The target was formate dehydrogenase subunit gamma from Alphaproteobacteria.

Target sequence: MLDETDPRVTAAAEICASHAYDPAELIEILHELQDREGYIAEETLPAIAQLLNISRAEVHGVVSFYHDFRREPAGKVVVKICRAESCQSMGASKLIARICERYNTDLGTTSRAGVTIEQVFCLGLCAQSPAAMLNGRFIGHATEEGLDTAIVEALS

Starting binder: GFKRAIRKVKRVAGDLENLAKKLAKAAKKGDKDKMLKYMIKFVKKMNRKIERVEAKDRHSKKGKKRIAEYYQAIDMMMQLYVANQ

A model of the two together, with the target as the first chain:
């Protein structure tokens, strides 16, 4: 049963309607929902499946497969670390691992301190690898220590 | 300049042409807050396009070319963003 009094479900329904309930638009619907609400609430998945006339498993599969989709609200600070080829050669995977360990969190989840660490394919900062983005700032030559300093500043 | 970058965006990601124009307009006005806002949104939307190709077509010649075109468009817009700081 759809909870039509839940504003998150109402938002999902409005977006589905704006796409003419076209199941081919599922990914774009989810992007719009996340842009509007900040994350994809579990309560919206059955509604989207029903409105688009597709299985809940298909909707859940898409949300889980694409890294861009958040299943929970983001923290106060969102760090996105570039995984482009140049950043990989400059140690982006190690940087991700170390910062996730420092904040006791995983990619795509939010630490107790309110830090969400995500990845991004490209920031257009190849000459400054590895690159990151933090709450609307672009950071080149990112290091664990540099990111930690920026995170602490953004949290205060 | 921005005209060349906007033409690239139009060619490879036409739905983002207006966003690229807004970034260019903000840069000409010296509106650094809007420049940042539009650049962040542009990067976000371009990365969503990259992810979709990575998911379904990354090993084909066509998929690899499309990803490279998206990377180039992001790079061109970022170079202009940085130059106008």
């Amino acid at each position: 049963m759809l909870d039509e009094t839940d504003p998150r479900v109402t938002a999902a329904a409005e977006i589905c309607a704006s796409h003419a309930y076209d199941p081919a638009e599922l990914i774009e619907i989810l992007h719009e929902l996340q842009d509007r609400e900040g994350y994809i609430a579990e309560e919206t998945l059955p509604a989207i499946a029903q409105l688009l006339n597709i299985s809940r498993a298909e909707v859940h599969g898409v949300v889980s497969f694409y890294h861009d989709f958040r299943r929970e609200p983001a923290g106060k600070v969102v760090v996105k670390i570039c995984r482009a080829e140049s950043c990989q050669s400059m140690g982006a995977s190690k940087l991700i691992a170390r910062i996730c360990e420092r904040y006791n969190t995983d990619l795509g989840t939010t630490s107790r301190a309110g830090v969400t660490i995500e990845q991004v394919f490209c920031l257009g900062l190849c000459a400054q690898s590895p690159a990151a983005m933090l709450n609307g700032r672009f950071i080149g030559h990112a290091t664990e220590e540099g990111l930690d300093t920026a995170i602490v500043e953004a949290l205060s | 300049g921005f005209k060349r970058a906007i033409r690239k965006v139009k060619r490879v990601a036409g739905d983002l042409e207006n966003l690229a124009k807004k970034l260019a307009k903000a840069a000409k006005k010296g509106d650094k807050d809007k420049m940042l806002k539009y650049m962040i949104k542009f990067v976000k939307k371009m990365n969503r396009k990259i992810e979709r190709v990575e998911a379904k077509d990354r090993h084909s010649k066509k998929g690899k070319k499309r990803i490279a075109e998206y990377y180039q468009a992001i790079d061109m817009m970022m170079q202009l963003y940085v130059a106008n700081q």

All structures and effects on binding described here were computed rather than measured.

The first design, Lys44→Arg/Arg52→Asn/Lys56→Phe/Met78→Val, was predicted to bind worse than the starting binder, which remained the reference. In the binder's third helix, Arg44 kept the salt bridge to target Asp35. Asn52 gave up arginine's contacts with target Ile27 and Glu28 for a hydrogen bond to Tyr66, while Phe56 only grazed the surface. In the fourth helix, the shorter Val78 no longer reached target Gly124. Binder Leu36 and Ile40 also lost contact with target Phe138, so thinner hydrophobic packing may have outweighed new salt bridges to target Glu28.

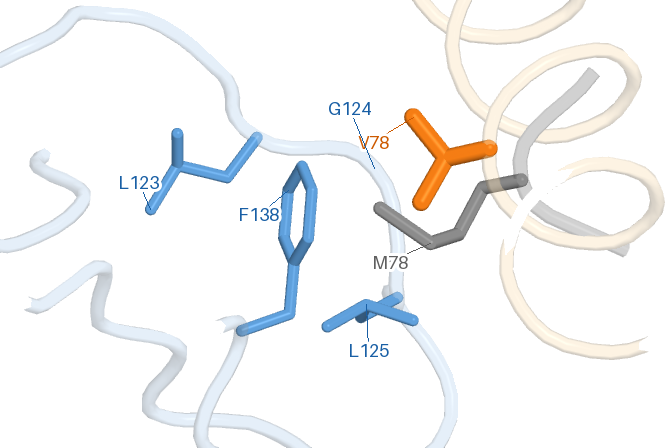
Met78→Val near target Gly124, Leu125 and Phe138, with the old side chain gray, the new one orange and target residues blue. Each close-up shows one of several predicted models, with close polar atoms joined by dashes; only those that persist from model to model count as bonds in the text.

Lys45→Glu/Glu54→Arg/Tyr71→Leu in the binder was predicted to weaken binding greatly, and the complex could not be modelled reliably. Lys45 had lain near target Asp35, where a glutamate might be repelled. Glu54 had rested against target Phe121, and Tyr71 against Cys122, which leucine may cover less well than a ring.

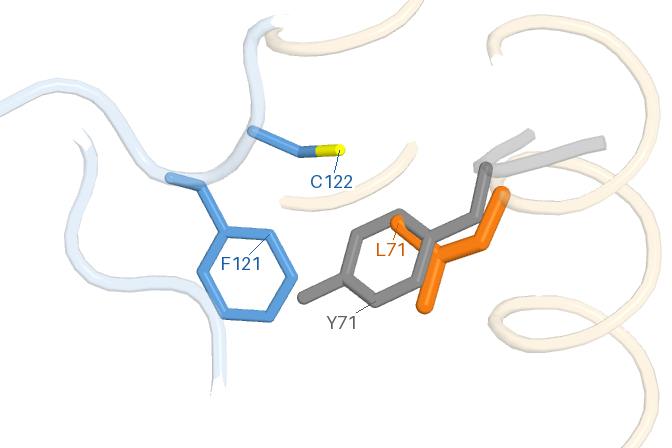
Tyr71→Leu beside target Phe121 and Cys122.

Taken together, Lys32→Gln/Val43→Tyr/Asn47→Asp/Tyr71→Lys appeared to disfavor binding strongly, with no dependable docking predicted. Binder Asn47 had hydrogen-bonded to the backbone of target Phe121 and Cys122. Aspartate has the same shape but cannot donate a hydrogen bond, and its charge would be costly to bury. Tyrosine may also have been too bulky where Val43 met target Phe138.

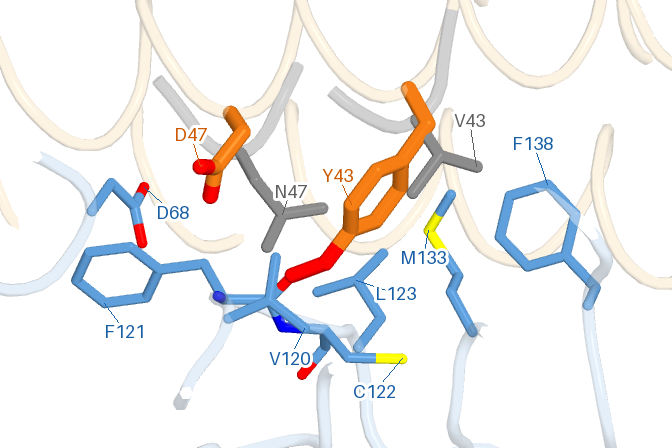
Val43→Tyr and Asn47→Asp near target Phe121, Cys122 and Phe138.

The Leu36→Asn/Asn47→Ser/Glu51→Asp/Met78→Ile design was a far worse predicted binder than the reference, and its placement was uncertain. Binder Glu51 had lain against target Tyr66 and Phe121 while hydrogen-bonding to the His67 backbone. Backbone groups cannot move far to meet a partner, so the shorter side chains at binder positions 47 and 51 plausibly fell short.

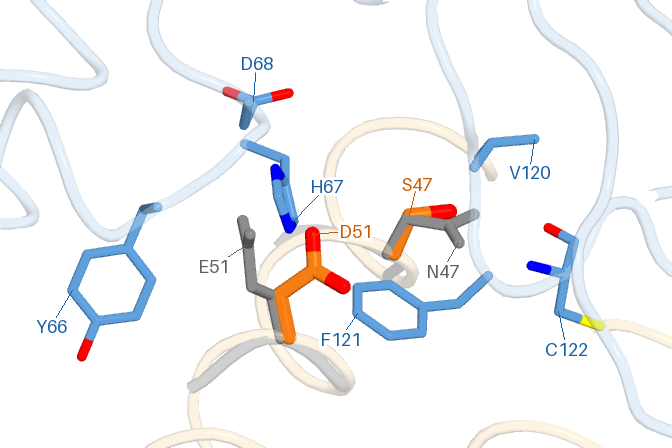
Glu51→Asp and Asn47→Ser, overlaid on the reference pose, near target Tyr66, His67, Phe121 and Cys122.

Leu36→Tyr/Arg48→Thr/Met78→Leu was expected to weaken binding sharply, and no convincing complex emerged. Binder Arg48 had hydrogen-bonded to target His31 and formed salt bridges with Asp35 and Asp68. Threonine has neither the reach nor the charge for that acidic patch, although the other swaps, both at positions touching target Phe138, could have contributed.

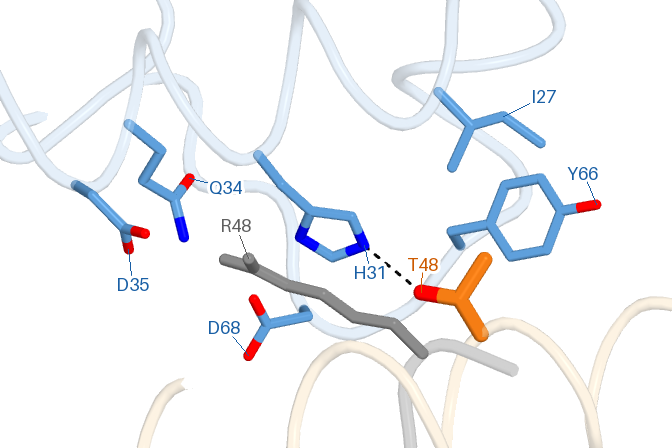
Arg48→Thr facing target His31, Asp35 and Asp68.

As a set, Leu36→Thr/Lys44→Arg/Glu51→Pro appeared to disfavor binding in the prediction. Thr36 lost target Phe138 and only brushed Gly136, while Arg44 preserved the bridge to Asp35. Pro51 still touched target Tyr66 and Phe121 but lacked the hydrogen bond to His67, and proline tends to strain a helix. Binder Arg48 also lost its bridge to target Asp68.

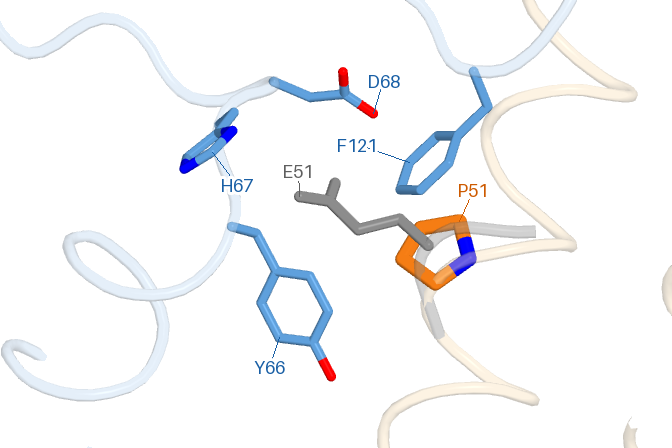
Glu51→Pro among target Tyr66, His67, Asp68 and Phe121.

Ile40→Val/Val53→Ile/Tyr71→Phe/Tyr81→His gave a better predicted binder and became the reference. Val40, though smaller, kept target Gly136 and Phe138 and added Met133, perhaps by sitting more snugly. Phe71 stayed on target Cys122 and also touched Ser86. Ile53 made no lasting contact, and His81 largely withdrew from target Phe138. No swap could be credited individually.

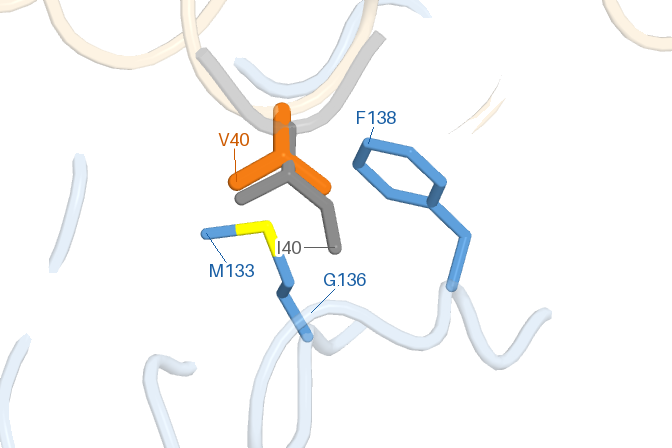
Ile40→Val beside target Met133, Gly136 and Phe138.

Asn47→Arg/Glu51→Lys/Phe71→Lys in the binder was predicted to weaken binding severely, leaving no trustworthy arrangement. In the reference, Glu51 hydrogen-bonded to the backbone of target His67 and Asp68, and lysine cannot accept such bonds. With Asn47 and Phe71 also replaced, long cationic side chains probably crowded the largely nonpolar surface around target Phe121 and Cys122.

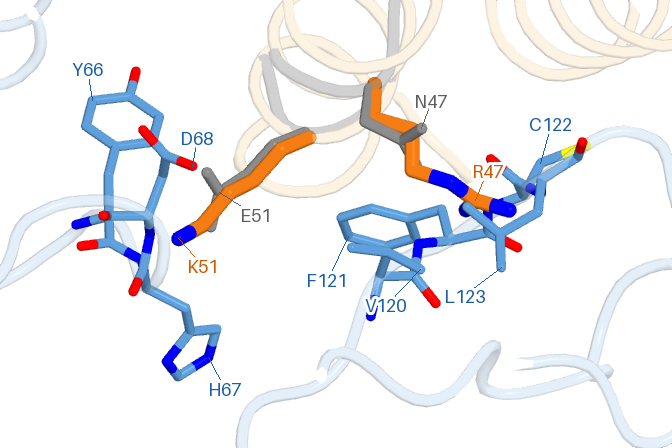
Glu51→Lys and Asn47→Arg, overlaid on the reference pose, near target His67, Asp68, Phe121 and Cys122.

In combination, Arg48→His/Phe71→Trp/Met78→Leu appeared to disfavor binding heavily, and the predicted docking was unreliable. Histidine, shorter and mostly neutral, would be unlikely to bridge target Asp35 and Asp68. Tryptophan may have been too large beside target Cys122, and branched leucine may not follow the Gly124–Leu125 loop as flexible methionine did.

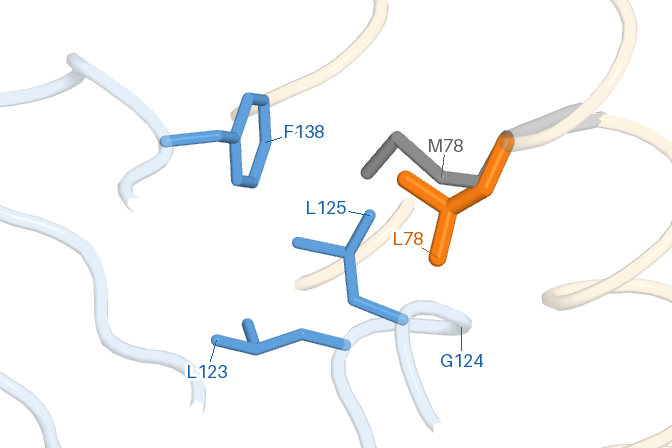
Met78→Leu, overlaid on the reference pose, near target Gly124, Leu125 and Phe138.

The Glu51→Gln/Ala55→Leu/Met78→Tyr/Val82→Met design was modelled as a far worse binder than the reference. Gln51 exchanged the backbone hydrogen bonds to target His67 and Asp68 for one to His31. Leu55 left target Phe65 for Ile27, and binder Arg48 lost its bridge to target Asp68. Tyr78 kept methionine's partners, while Met82 had no persistent contact. The new contacts apparently could not replace the original polar network.

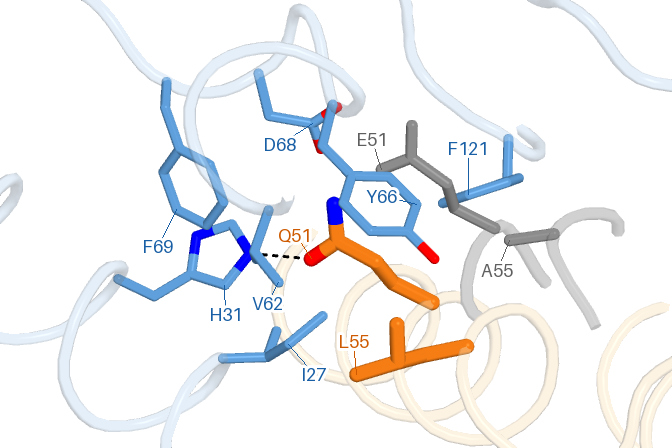
Glu51→Gln and Ala55→Leu among target Ile27, His31, Tyr66 and Phe121.

Leu36→Gln/Gln79→Glu/Val82→Ile was predicted to strengthen binding, and this design became the reference. Gln36 replaced leucine's packing against target Gly136 and Phe138 with a hydrogen bond to the Gly136 backbone, a reasonable role for a long amide at the edge of the interface. Glu79 stayed clear of the target and Ile82 only skimmed Leu125 and Gln128, so the new bond was a plausible but unproven cause.

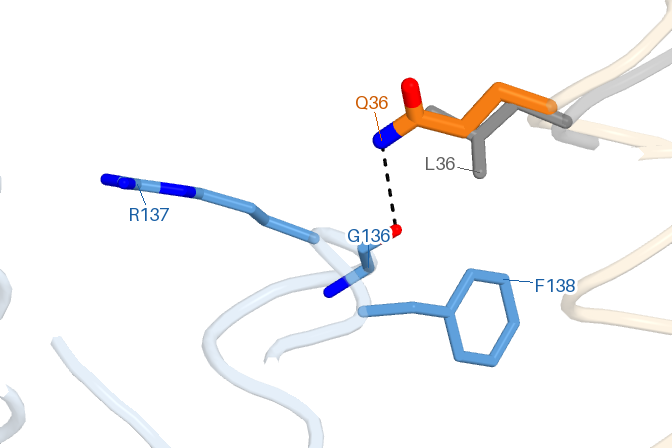
Leu36→Gln beside target Gly136, Arg137 and Phe138.

Taken together, Ala55→Ser/Phe71→Tyr/Asp75→Ser appeared roughly neutral for predicted binding, and the reference was kept. Ser55 retained target Phe65 and Tyr66 and added a hydrogen bond to the latter. Tyr71 covered target Cys122 as phenylalanine had, and Ser75, like the aspartate, was peripheral. A small residue at 55 and either ring at 71 seemed acceptable.

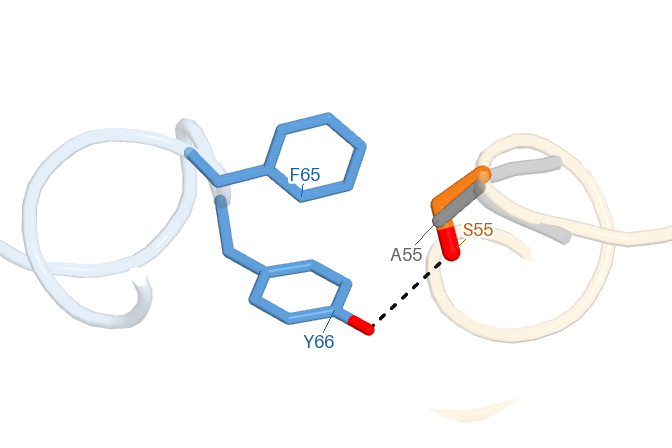
Ala55→Ser against target Phe65 and Tyr66.

Asn47→His/Glu51→Gln/Ala55→Val/Met78→Val made a much worse predicted binder, with no credible position on the target. Both binder residues that bonded to the target backbone around His67 and Phe121 changed at once. Gln51 and Val78 had each appeared in designs that still docked, which cast suspicion on His47, Val55 or the accumulation of changes.

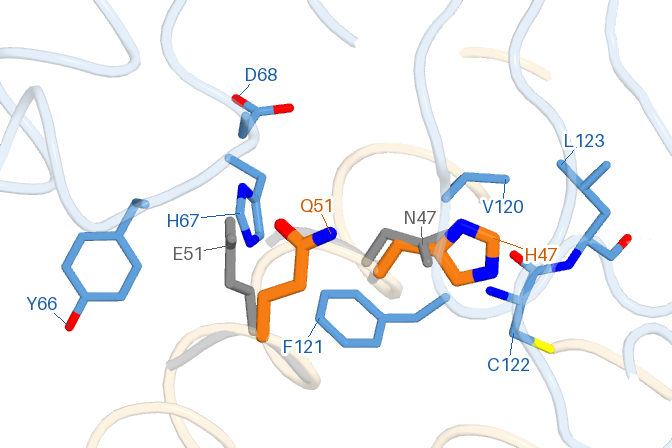
Glu51→Gln and Asn47→His, overlaid on the reference pose, near target Tyr66, His67, Phe121 and Cys122.

Val40→Ile/Glu54→Asp/Asp75→His/His81→Ile in the binder was expected to weaken binding. Ile40 lost target Met133 and Phe138, binder Val43 also came off Phe138, and Ile81 made no stable contact. Asp54 still touched target Phe121 but lay near the like charge of Glu85. A new hydrogen bond from His75 to the backbone of target Gly124 apparently did not compensate.

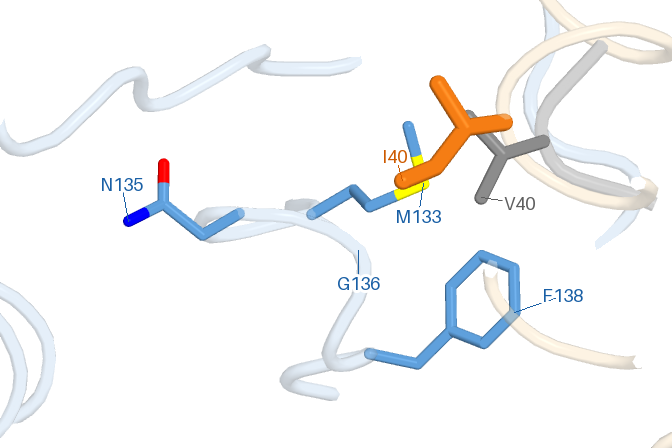
Val40→Ile near target Met133, Gly136 and Phe138.

Jointly, Lys32→Gln/Met46→Leu/His81→Tyr appeared to favor binding in the prediction, and these swaps were carried forward. Tyr81 restored the starting binder's ring contact with target Phe138, which histidine had only grazed. Binder Gln36 also settled against target Gly136, and binder Ile74 regained target Leu123. Positions 32 and 46 had no steady contact before or after, so any contribution from them was presumably indirect.

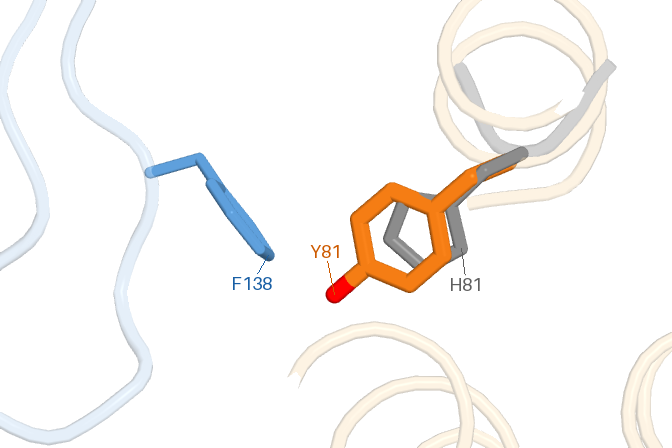
His81→Tyr beside target Phe138.

This last design was the best overall, with a confidently modelled interface and far better predicted binding than the start. It carried Lys32→Gln/Leu36→Gln/Ile40→Val/Met46→Leu/Val53→Ile/Tyr71→Phe/Gln79→Glu/Val82→Ile.

Final binder: GFKRAIRKVKRVAGDLENLAKKLAKAAKKGDQDKMQKYMVKFVKKLNRKIERIEAKDRHSKKGKKRIAEYFQAIDMMMELYIANQ

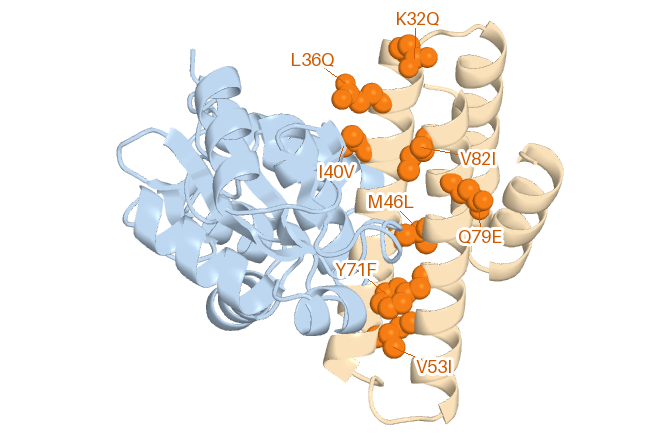
The final complex, with the target pale blue, the binder pale orange and side chains that differ from the start as orange spheres.

The predictions favored a binder that kept its central polar residues: Asn47 for the backbone of target Phe121 and Cys122, Glu51 for the backbone of target His67, and Arg48 for target Asp35 and Asp68. Every design that replaced one of these fared worse, though always alongside other swaps. Binder Lys44 and Arg52 supplied further positive charge opposite target Asp35 and Glu28.

Around that center, the predictions favored close nonpolar cover of target Phe138 by binder Met39, Val40, Val43, Met78 and Tyr81, with Gln36 bonding to the target's Gly136 backbone. The target's loop from Cys122 to Leu125 was best matched by phenylalanine or tyrosine at binder position 71, together with Ile74 and Met78, and target Phe65 and Tyr66 by alanine or serine at 55. The changes to avoid, as far as these combined swaps could show, were altered length or charge at 47, 48 and 51, replacement of Met78, extra bulk at 43 or 55, and loss of the six-membered ring at 71 to leucine, lysine or the larger tryptophan.